Nanobody mutations at a mixed polar and hydrophobic site

This site on Halothiobacillus prostaglandin E synthase 2 mixes hydrophobic helix surfaces with loop backbone and lysines. The problem is to bury the greasy parts without leaving polar groups stripped of water and unpartnered. Every binding effect here, like every structure, comes from computation rather than experiment.

Target sequence: MLTLYQFESCPFCWKVKSLLHFSKIPYTIVEVNPMNSKELEPLGLKKVPVLVDVEQVVSESSVVMDYINEHYAHLANDDTVPEWREWVDNTLVHYIPPIIYKDFGTAWQTFGQVLKPSGFGVMKRTMIRLAGSLAMSKSSQKKARERGISDAPTGLTEAVAHWVNDGLAGRTFHGGETPDLADLSVFGVFRSTDGLAAVSLAKASSPTFAKWYEQLKSMTASTAL

Starting nanobody: ELQLVESGGGLVQAGGSLTVSCAASGSVLLIQSMGWSRQAPGKERELVAEINVFGDTTYADTVKGRFTISRDNAKNTLYLQMNSLKPEDTAMYYCAAKAFDFLFAELAEYWGQGTQVTVSG

Folding the sequences together gives this model.
Amino acid sequence: MLTLYQFESCPFCWKVKSLLHFSKIPYTIVEVNPMNSKELEPLGLKKVPVLVDVEQVVSESSVVMDYINEHYAHLANDDTVPEWREWVDNTLVHYIPPIIYKDFGTAWQTFGQVLKPSGFGVMKRTMIRLAGSLAMSKSSQKKARERGISDAPTGLTEAVAHWVNDGLAGRTFHGGETPDLADLSVFGVFRSTDGLAAVSLAKASSPTFAKWYEQLKSMTASTAL
Amino acid sequence: ELQLVESGGGLVQAGGSLTVSCAASGSVLLIQSMGWSRQAPGKERELVAEINVFGDTTYADTVKGRFTISRDNAKNTLYLQMNSLKPEDTAMYYCAAKAFDFLFAELAEYWGQGTQVTVSG
Repeated sequence: MLTLYQFESCPFCWKVKSLLHFSKIPYTIVEVNPMNSKELEPLGLKKVPVLVDVEQVVSESSVVMDYINEHYAHLANDDTVPEWREWVDNTLVHYIPPIIYKDFGTAWQTFGQVLKPSGFGVMKRTMIRLAGSLAMSKSSQKKARERGISDAPTGLTEAVAHWVNDGLAGRTFHGGETPDLADLSVFGVFRSTDGLAAVSLAKASSPTFAKWYEQLKSMTASTAL
Repeated sequence: ELQLVESGGGLVQAGGSLTVSCAASGSVLLIQSMGWSRQAPGKERELVAEINVFGDTTYADTVKGRFTISRDNAKNTLYLQMNSLKPEDTAMYYCAAKAFDFLFAELAEYWGQGTQVTVSG
């Protein structure tokens, strides 16, 4: 039995979840409480995703995906997949936060979704939502500037064009007729914010991306326990 | 980057009192908790007191009833009031903060440089 320690809105968690869902691998979720992270204390780890497979504890999203692929999913991947996965982890993922946390109002909406699985009472959720919205609207813009991102919406649409033109390159998926680990990594980053401004922008910028995204969303419809 | 600066350490006689403070500045993150740890020469760093965002406090057994942690959110400053000090309380006292990054679901820890508390007698 696989157990995934996760945070529902985390893009790195959704890379792992997308692989599990696509491959129809059953797993149990432990949702990490963002205000105390008590669930991680027995593991001695500070971040998610973490996969537990009996006695095996595997951390770091790309390492977790490799573990799942080696032992369970067995998806074929060509020699370009590692470079695309590095691009996802080091470049693509950073365009999303400054869009979904653009200002206080946008962050307020985003946190309304982020905090739903938390189990906090109304007062605590509202206090965290207010504080988090202020913190994340400032932090996301600062982190974007530190990475040289001055116009995140334009950067995202260019990243989408790069994926479509150079990644998909006329194919249904990067993997051809079926998705590979590059497909699932790109998809997972976007899927983590489904229904929010970054996904809407990406889909509006490219009909090919929109088709690819919706196909993968259908193919990864959850059968988790 | 969150920066933590301690102050208020010094020499005090056994049975005396001392307040140390920690000013937080820099990047704004949602702080999960703040606390004080101490390290005596040749010993491991140990948690002394912690206060979470909701005001719940935790104390090491060795300081319960003598130490009080508090936070002034308006000044973004953490305090540790230490009463009935003993020579075994002699240590470097470090301020720490735990902050959760909602973007990447990661717990970050930040530490100050420390302030020395020496209890004589």

All mutations are in the nanobody. Each trial builds on, and is compared with, the reference, meaning the best design so far.

1. Leucine 29 goes to threonine and leucine 103 to phenylalanine. In CDR1, Leu29 grazes target Ala135 and Ser139; in CDR3, Leu103 meets target Pro97, Tyr101 and Met136. The model expects binding to rise sharply, and both mutations carry forward. Thr29 touches target Met136, while Phe103 lies among target Pro11, Val93, Ile96, Pro97 and Ile100. The ring probably fills this hydrophobic pocket better, though neither mutation is tested alone.

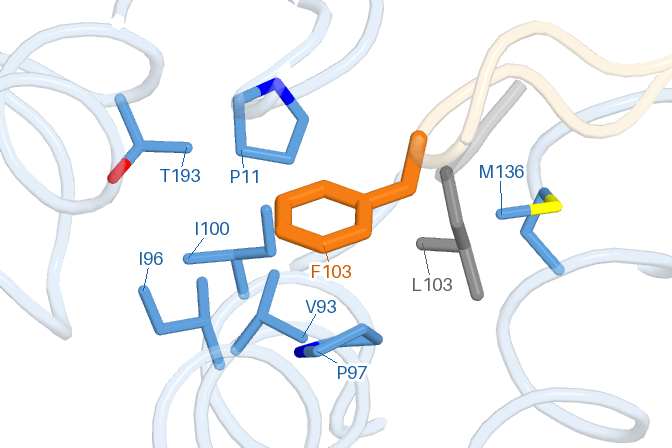
Leucine 103 to phenylalanine (old side chain gray, new orange), with target Pro11, Val93, Pro97 and Ile100 in blue. The close-ups each come from a single predicted structure, whose polar contacts are dashed; some don't hold up in repeat predictions, and the text doesn't count them.

2. Phenylalanine 102 goes to proline and phenylalanine 103 to threonine. Phe102 touches target Phe7, Pro34, Phe111 and Ile128, and Phe103 occupies its pocket. With these mutations, predicted recognition deteriorates badly. The nanobody cannot be placed reliably, plausibly because two large rings disappear and proline constrains the loop.

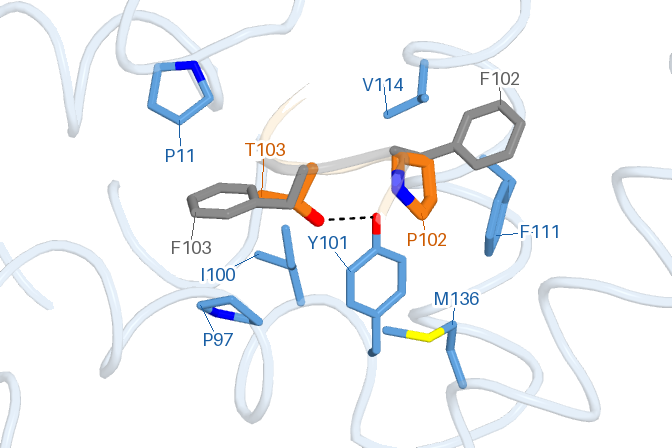
Phenylalanine 102 to proline and phenylalanine 103 to threonine, with target Pro97, Ile100 and Phe111.

3. Phenylalanine 54 goes to isoleucine, phenylalanine 100 to leucine and the pocket's phenylalanine 103 to methionine. In CDR2, Phe54 covers target Met35, Lys124, Met127 and Ile128; Phe100 meets target Phe7 and Pro34. Computed binding goes down steeply. No dependable complex emerges, suggesting that hydrophobicity alone cannot replace these flat rings all at once.

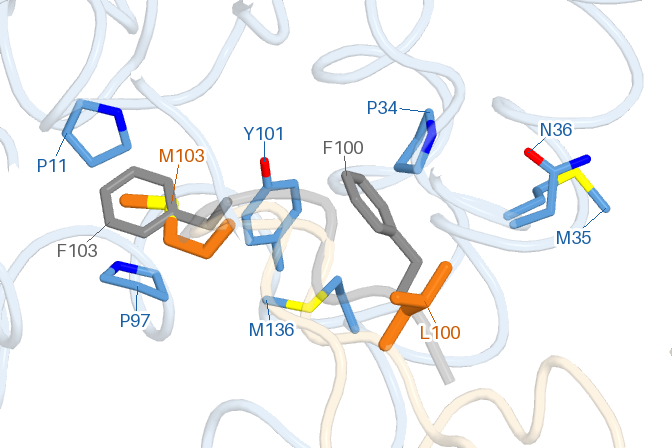
Phenylalanine 100 to leucine and phenylalanine 103 to methionine, with target Pro11, Pro34 and Pro97.

4. Phenylalanine 100 goes to arginine and glutamate 106 to lysine. The ring rests on target Phe7 and Pro34, the glutamate against target Lys47. If these go ahead, the reference is predicted to be much the better binder. The variant's placement is uncertain, but ring loss and added positive charge near target lysines could both hurt.

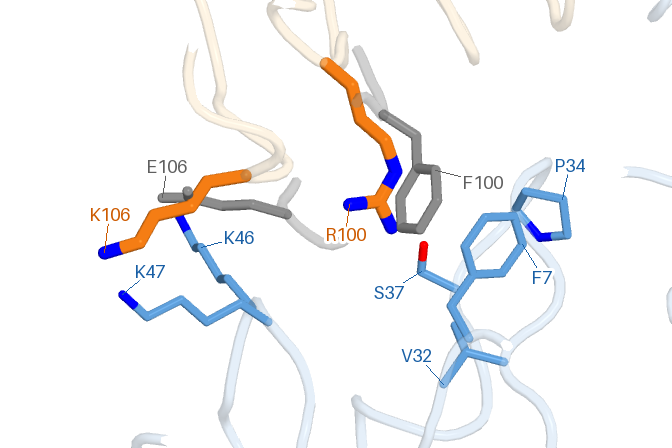
Phenylalanine 100 to arginine and glutamate 106 to lysine, overlaid on the reference pose with target Phe7, Pro34 and Lys47.

5. Phenylalanine 103 goes to tyrosine, alanine 105 to glycine and leucine 107 to valine. Phe103 fills its pocket, Ala105 touches target Phe7 and Cys10, and Ala105 and Leu107 hydrogen-bond backbone to backbone with target Val48 and Lys46, respectively. The set seems to leave modelled affinity roughly intact, and the reference stays. Tyr103 hydrogen-bonds to the target Val93 backbone but loses target Ile100, and Gly105 gives up alanine's packing. Both backbone pairings survive, which may explain the tolerance.

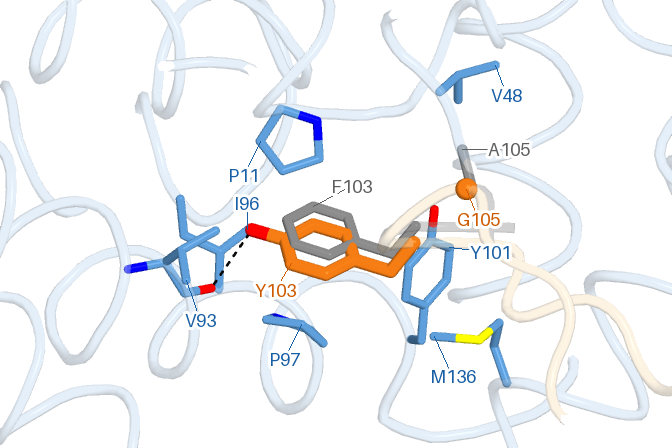
Phenylalanine 103 to tyrosine and alanine 105 to glycine, with target Val48, Val93 and Pro97.

6. Threonine 29 goes to histidine, valine 53 to tryptophan and phenylalanine 54 to tryptophan. Thr29 touches target Met136, Val53 and Phe54 share target Met35, and Phe54 also covers target Lys124, Met127 and Ile128. On this prediction, binding would be stronger, so all three carry forward. Trp53 adds target Ala131, Trp54 keeps the helix contacts but leaves target Met35, and His29 only brushes target Ala135. Broader helix coverage by CDR2 may contribute.

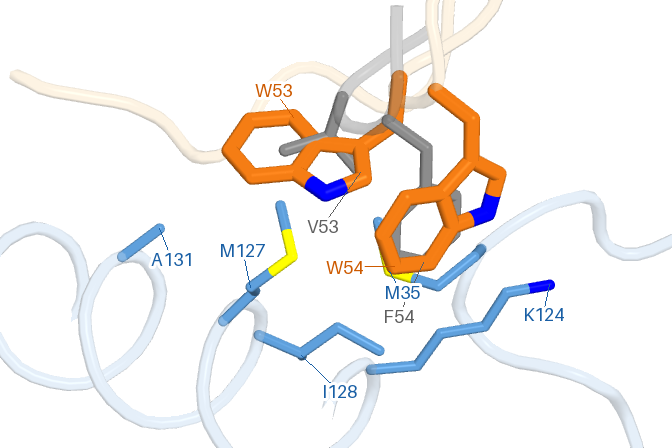
Valine 53 and phenylalanine 54 to tryptophan, with target Met35, Met127, Ile128 and Ala131.

7. Leucine 30 goes to valine, phenylalanine 100 to methionine and phenylalanine 104 to isoleucine. Leu30 touches target Met35 and Ala131; Phe100, target Phe7, Val32 and Pro34; Phe104, target Phe12, Val93 and His94. The model expects binding to fall sharply. Val30 trades target Met35 for Ala135, Met100 keeps only target Pro34, and Ile104 only target Phe12. Thinner packing at these CDR3 positions is a likely factor.

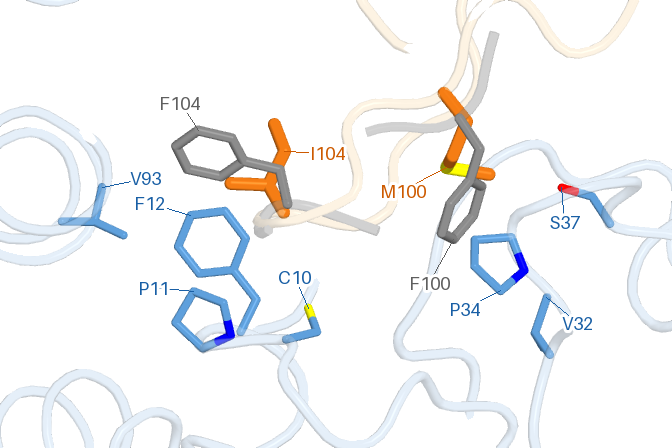
Phenylalanine 100 to methionine and phenylalanine 104 to isoleucine, with target Phe12, Pro34 and Val93.

8. Tryptophan 54 goes to phenylalanine and alanine 105 to glycine. Trp54 lies on target Lys124, Met127 and Ile128, and Ala105 on target Phe7 and Cys10. Should both be made, predicted recognition continues about unaltered, so the reference stays. Phe54 exchanges target Met127 for Met35, and Gly105 retains just its backbone bond to target Val48. Apparently either ring serves, and the methyl group is dispensable.

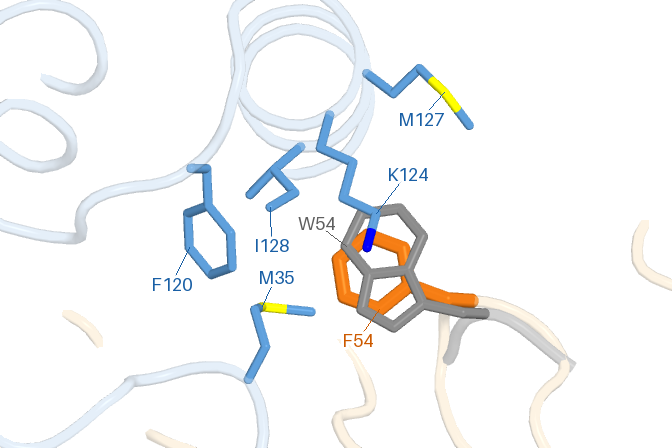
Tryptophan 54 to phenylalanine, with target Met35, Lys124, Met127 and Ile128.

9. Glutamate 106 goes to asparagine, leucine 107 to aspartate and glutamate 109 to tyrosine. Glu106 touches target Lys47, while target Lys46 has packing and a backbone bond from Leu107 and a salt bridge from Glu109. Computed binding goes down heavily. There is no trustworthy arrangement to inspect, but losing the salt bridge and leucine's packing could loosen this end of CDR3.

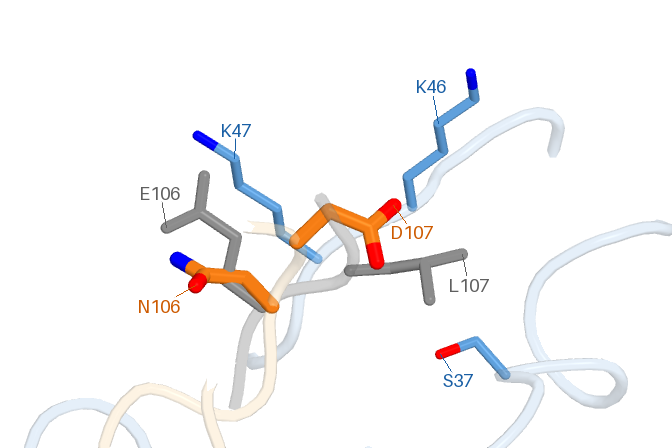
Glutamate 106 to asparagine and leucine 107 to aspartate, with target Lys46 and Lys47.

10. Histidine 29 goes to leucine, tryptophan 53 to phenylalanine and leucine 107 to valine. His29 skims target Ala135, Trp53 spans target Met35 and Ala131, and Leu107 holds target Lys46. The reference is predicted to be outperformed, and all three carry forward. Phe53 and Val107 keep the same partners, while Leu29 lightly brushes target Ala135, Met136, Ser139 and Lys143. These contacts do not clearly explain the gain.

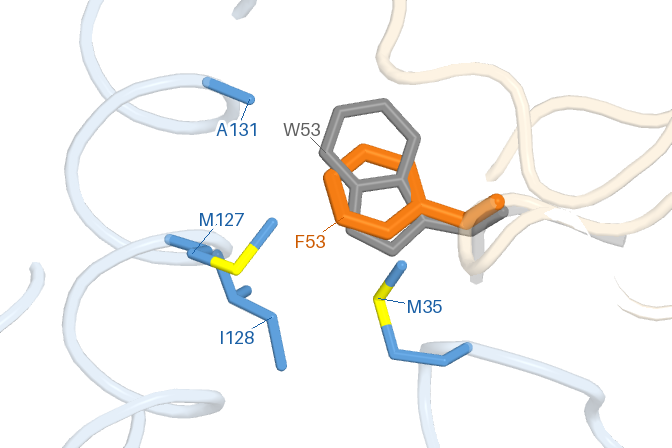
Tryptophan 53 to phenylalanine, with target Met35 and Ala131.

11. Tryptophan 54 goes to glutamate, aspartate 101 to tryptophan and the pocket's phenylalanine 103 to isoleucine. Trp54 covers target Lys124, Met127 and Ile128, and Asp101 forms a salt bridge with target Lys143. The combination seems to diminish modelled affinity greatly. Glu54 pairs with target Lys124, Trp101 leans on target Met136 and Lys143, and Ile103 meets target Pro97, Tyr101 and Met136, as leucine does in the start. The new salt bridge probably cannot repay the lost one plus the lost ring packing.

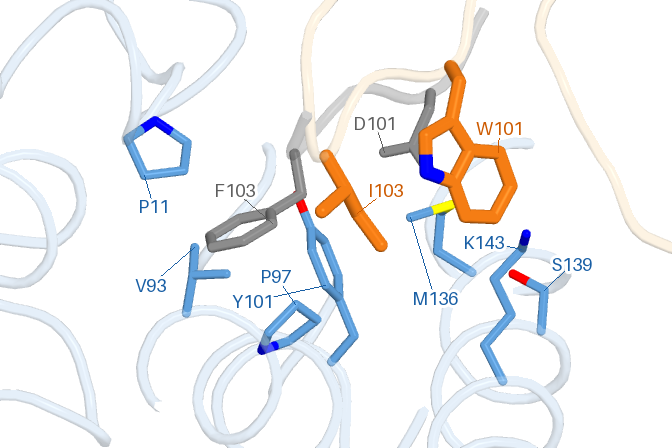
Aspartate 101 to tryptophan and phenylalanine 103 to isoleucine, with target Pro97, Met136 and Lys143.

12. Glutamine 32 goes to arginine, tryptophan 54 to phenylalanine and alanine 108 to tyrosine. Gln32 touches target Met35 and Asn36 and hydrogen-bonds to target Ser37 and the Pro34 backbone; Trp54 covers its helix patch; Ala108 has no steady partner. On this prediction, binding would be much weaker. Arg32 loses target Asn36 and Ser37, Tyr108 finds no lasting contact, and the nanobody shifts. Since Phe54 is tolerated in trial 8, suspicion falls on the other two.

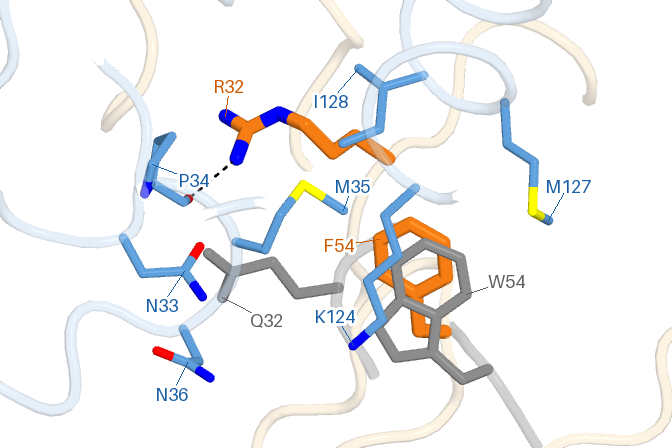
Glutamine 32 to arginine and tryptophan 54 to phenylalanine, with target Pro34, Met35 and Met127.

13. Phenylalanine 53 goes to arginine, aspartate 101 to glycine and glutamate 106 to glutamine. Phe53 touches target Met35 and Ala131, and the acids meet target Lys143 and Lys47, respectively. The model expects binding to fall a long way. It settles on no clear complex, perhaps because a more positive binder suits this greasy, lysine-edged site poorly.

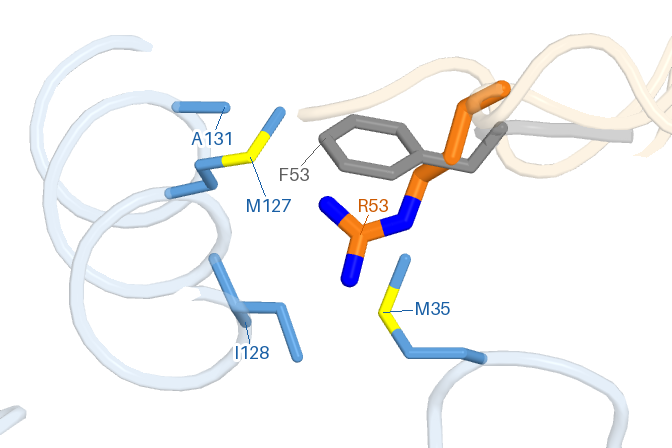
Phenylalanine 53 to arginine, overlaid on the reference pose with target Met35 and Ala131.

14. Leucine 30 goes to isoleucine, phenylalanine 102 to aspartate and phenylalanine 104 to serine. Leu30 touches target Met35 and Ala131; Phe102, target Phe7, Pro34, Phe111, Ile128 and Met136; Phe104, target Phe12, Val93 and His94. Should these be made, recognition is predicted to deteriorate severely. The new contacts are unresolved, but small polar groups presumably fit badly where rings were buried.

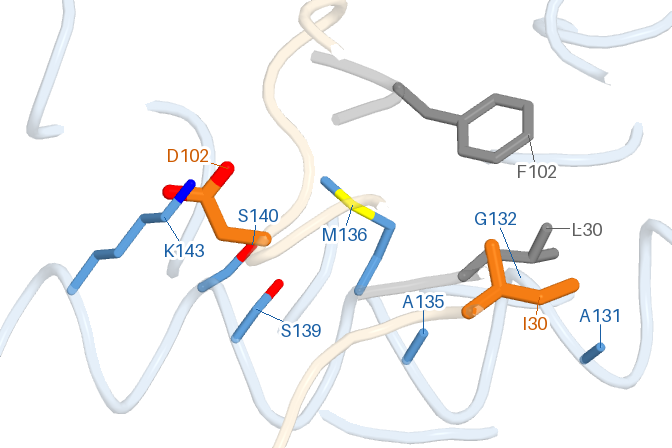
Leucine 30 to isoleucine and phenylalanine 102 to aspartate, overlaid on the reference pose with target Ala131, Ala135 and Met136.

15. Phenylalanine 100 goes to tyrosine and aspartate 101 to proline. Phe100 sits against target Phe7 and Pro34, and Asp101 pairs with target Lys143. Computed binding goes down sharply, with no reliable placement. Proline removes the charge and may distort CDR3, although the tyrosine hydroxyl could also be responsible.

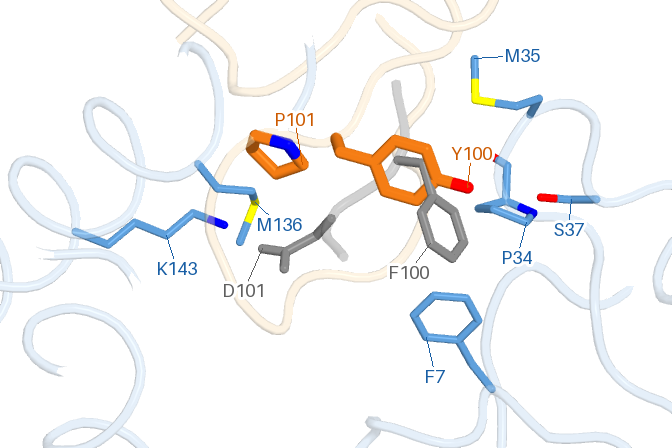
Phenylalanine 100 to tyrosine and aspartate 101 to proline, overlaid on the reference pose with target Phe7, Pro34 and Lys143.

The best design overall comes from trial 10 and is predicted to bind far better than the start. Its net mutations are valine 53 to phenylalanine, phenylalanine 54 to tryptophan, leucine 103 to phenylalanine and leucine 107 to valine.

Final nanobody: ELQLVESGGGLVQAGGSLTVSCAASGSVLLIQSMGWSRQAPGKERELVAEINFWGDTTYADTVKGRFTISRDNAKNTLYLQMNSLKPEDTAMYYCAAKAFDFFFAEVAEYWGQGTQVTVSG

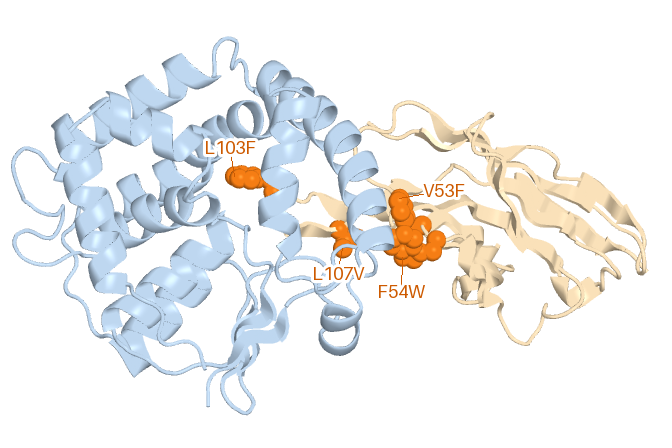
The final complex, target pale blue and nanobody pale orange, with side chains that differ from the start as orange spheres.

Because mutations come in groups, preferences at single positions are inferences. The predictions favor an aromatic CDR3, with phenylalanine at 100, 102 and 104 and phenylalanine or tyrosine at 103, supported by phenylalanine or tryptophan at 53 and 54 and leucine at 30. Around that core, they favor binder Gln32 for hydrogen bonds, Asp101, Glu106 and Glu109 beside the target lysines, and backbone pairing at 105 and 107, where smaller side chains are tolerated. They disfavor replacing the core rings with aliphatic or polar groups, adding positive charge, and putting proline at 101 or 102.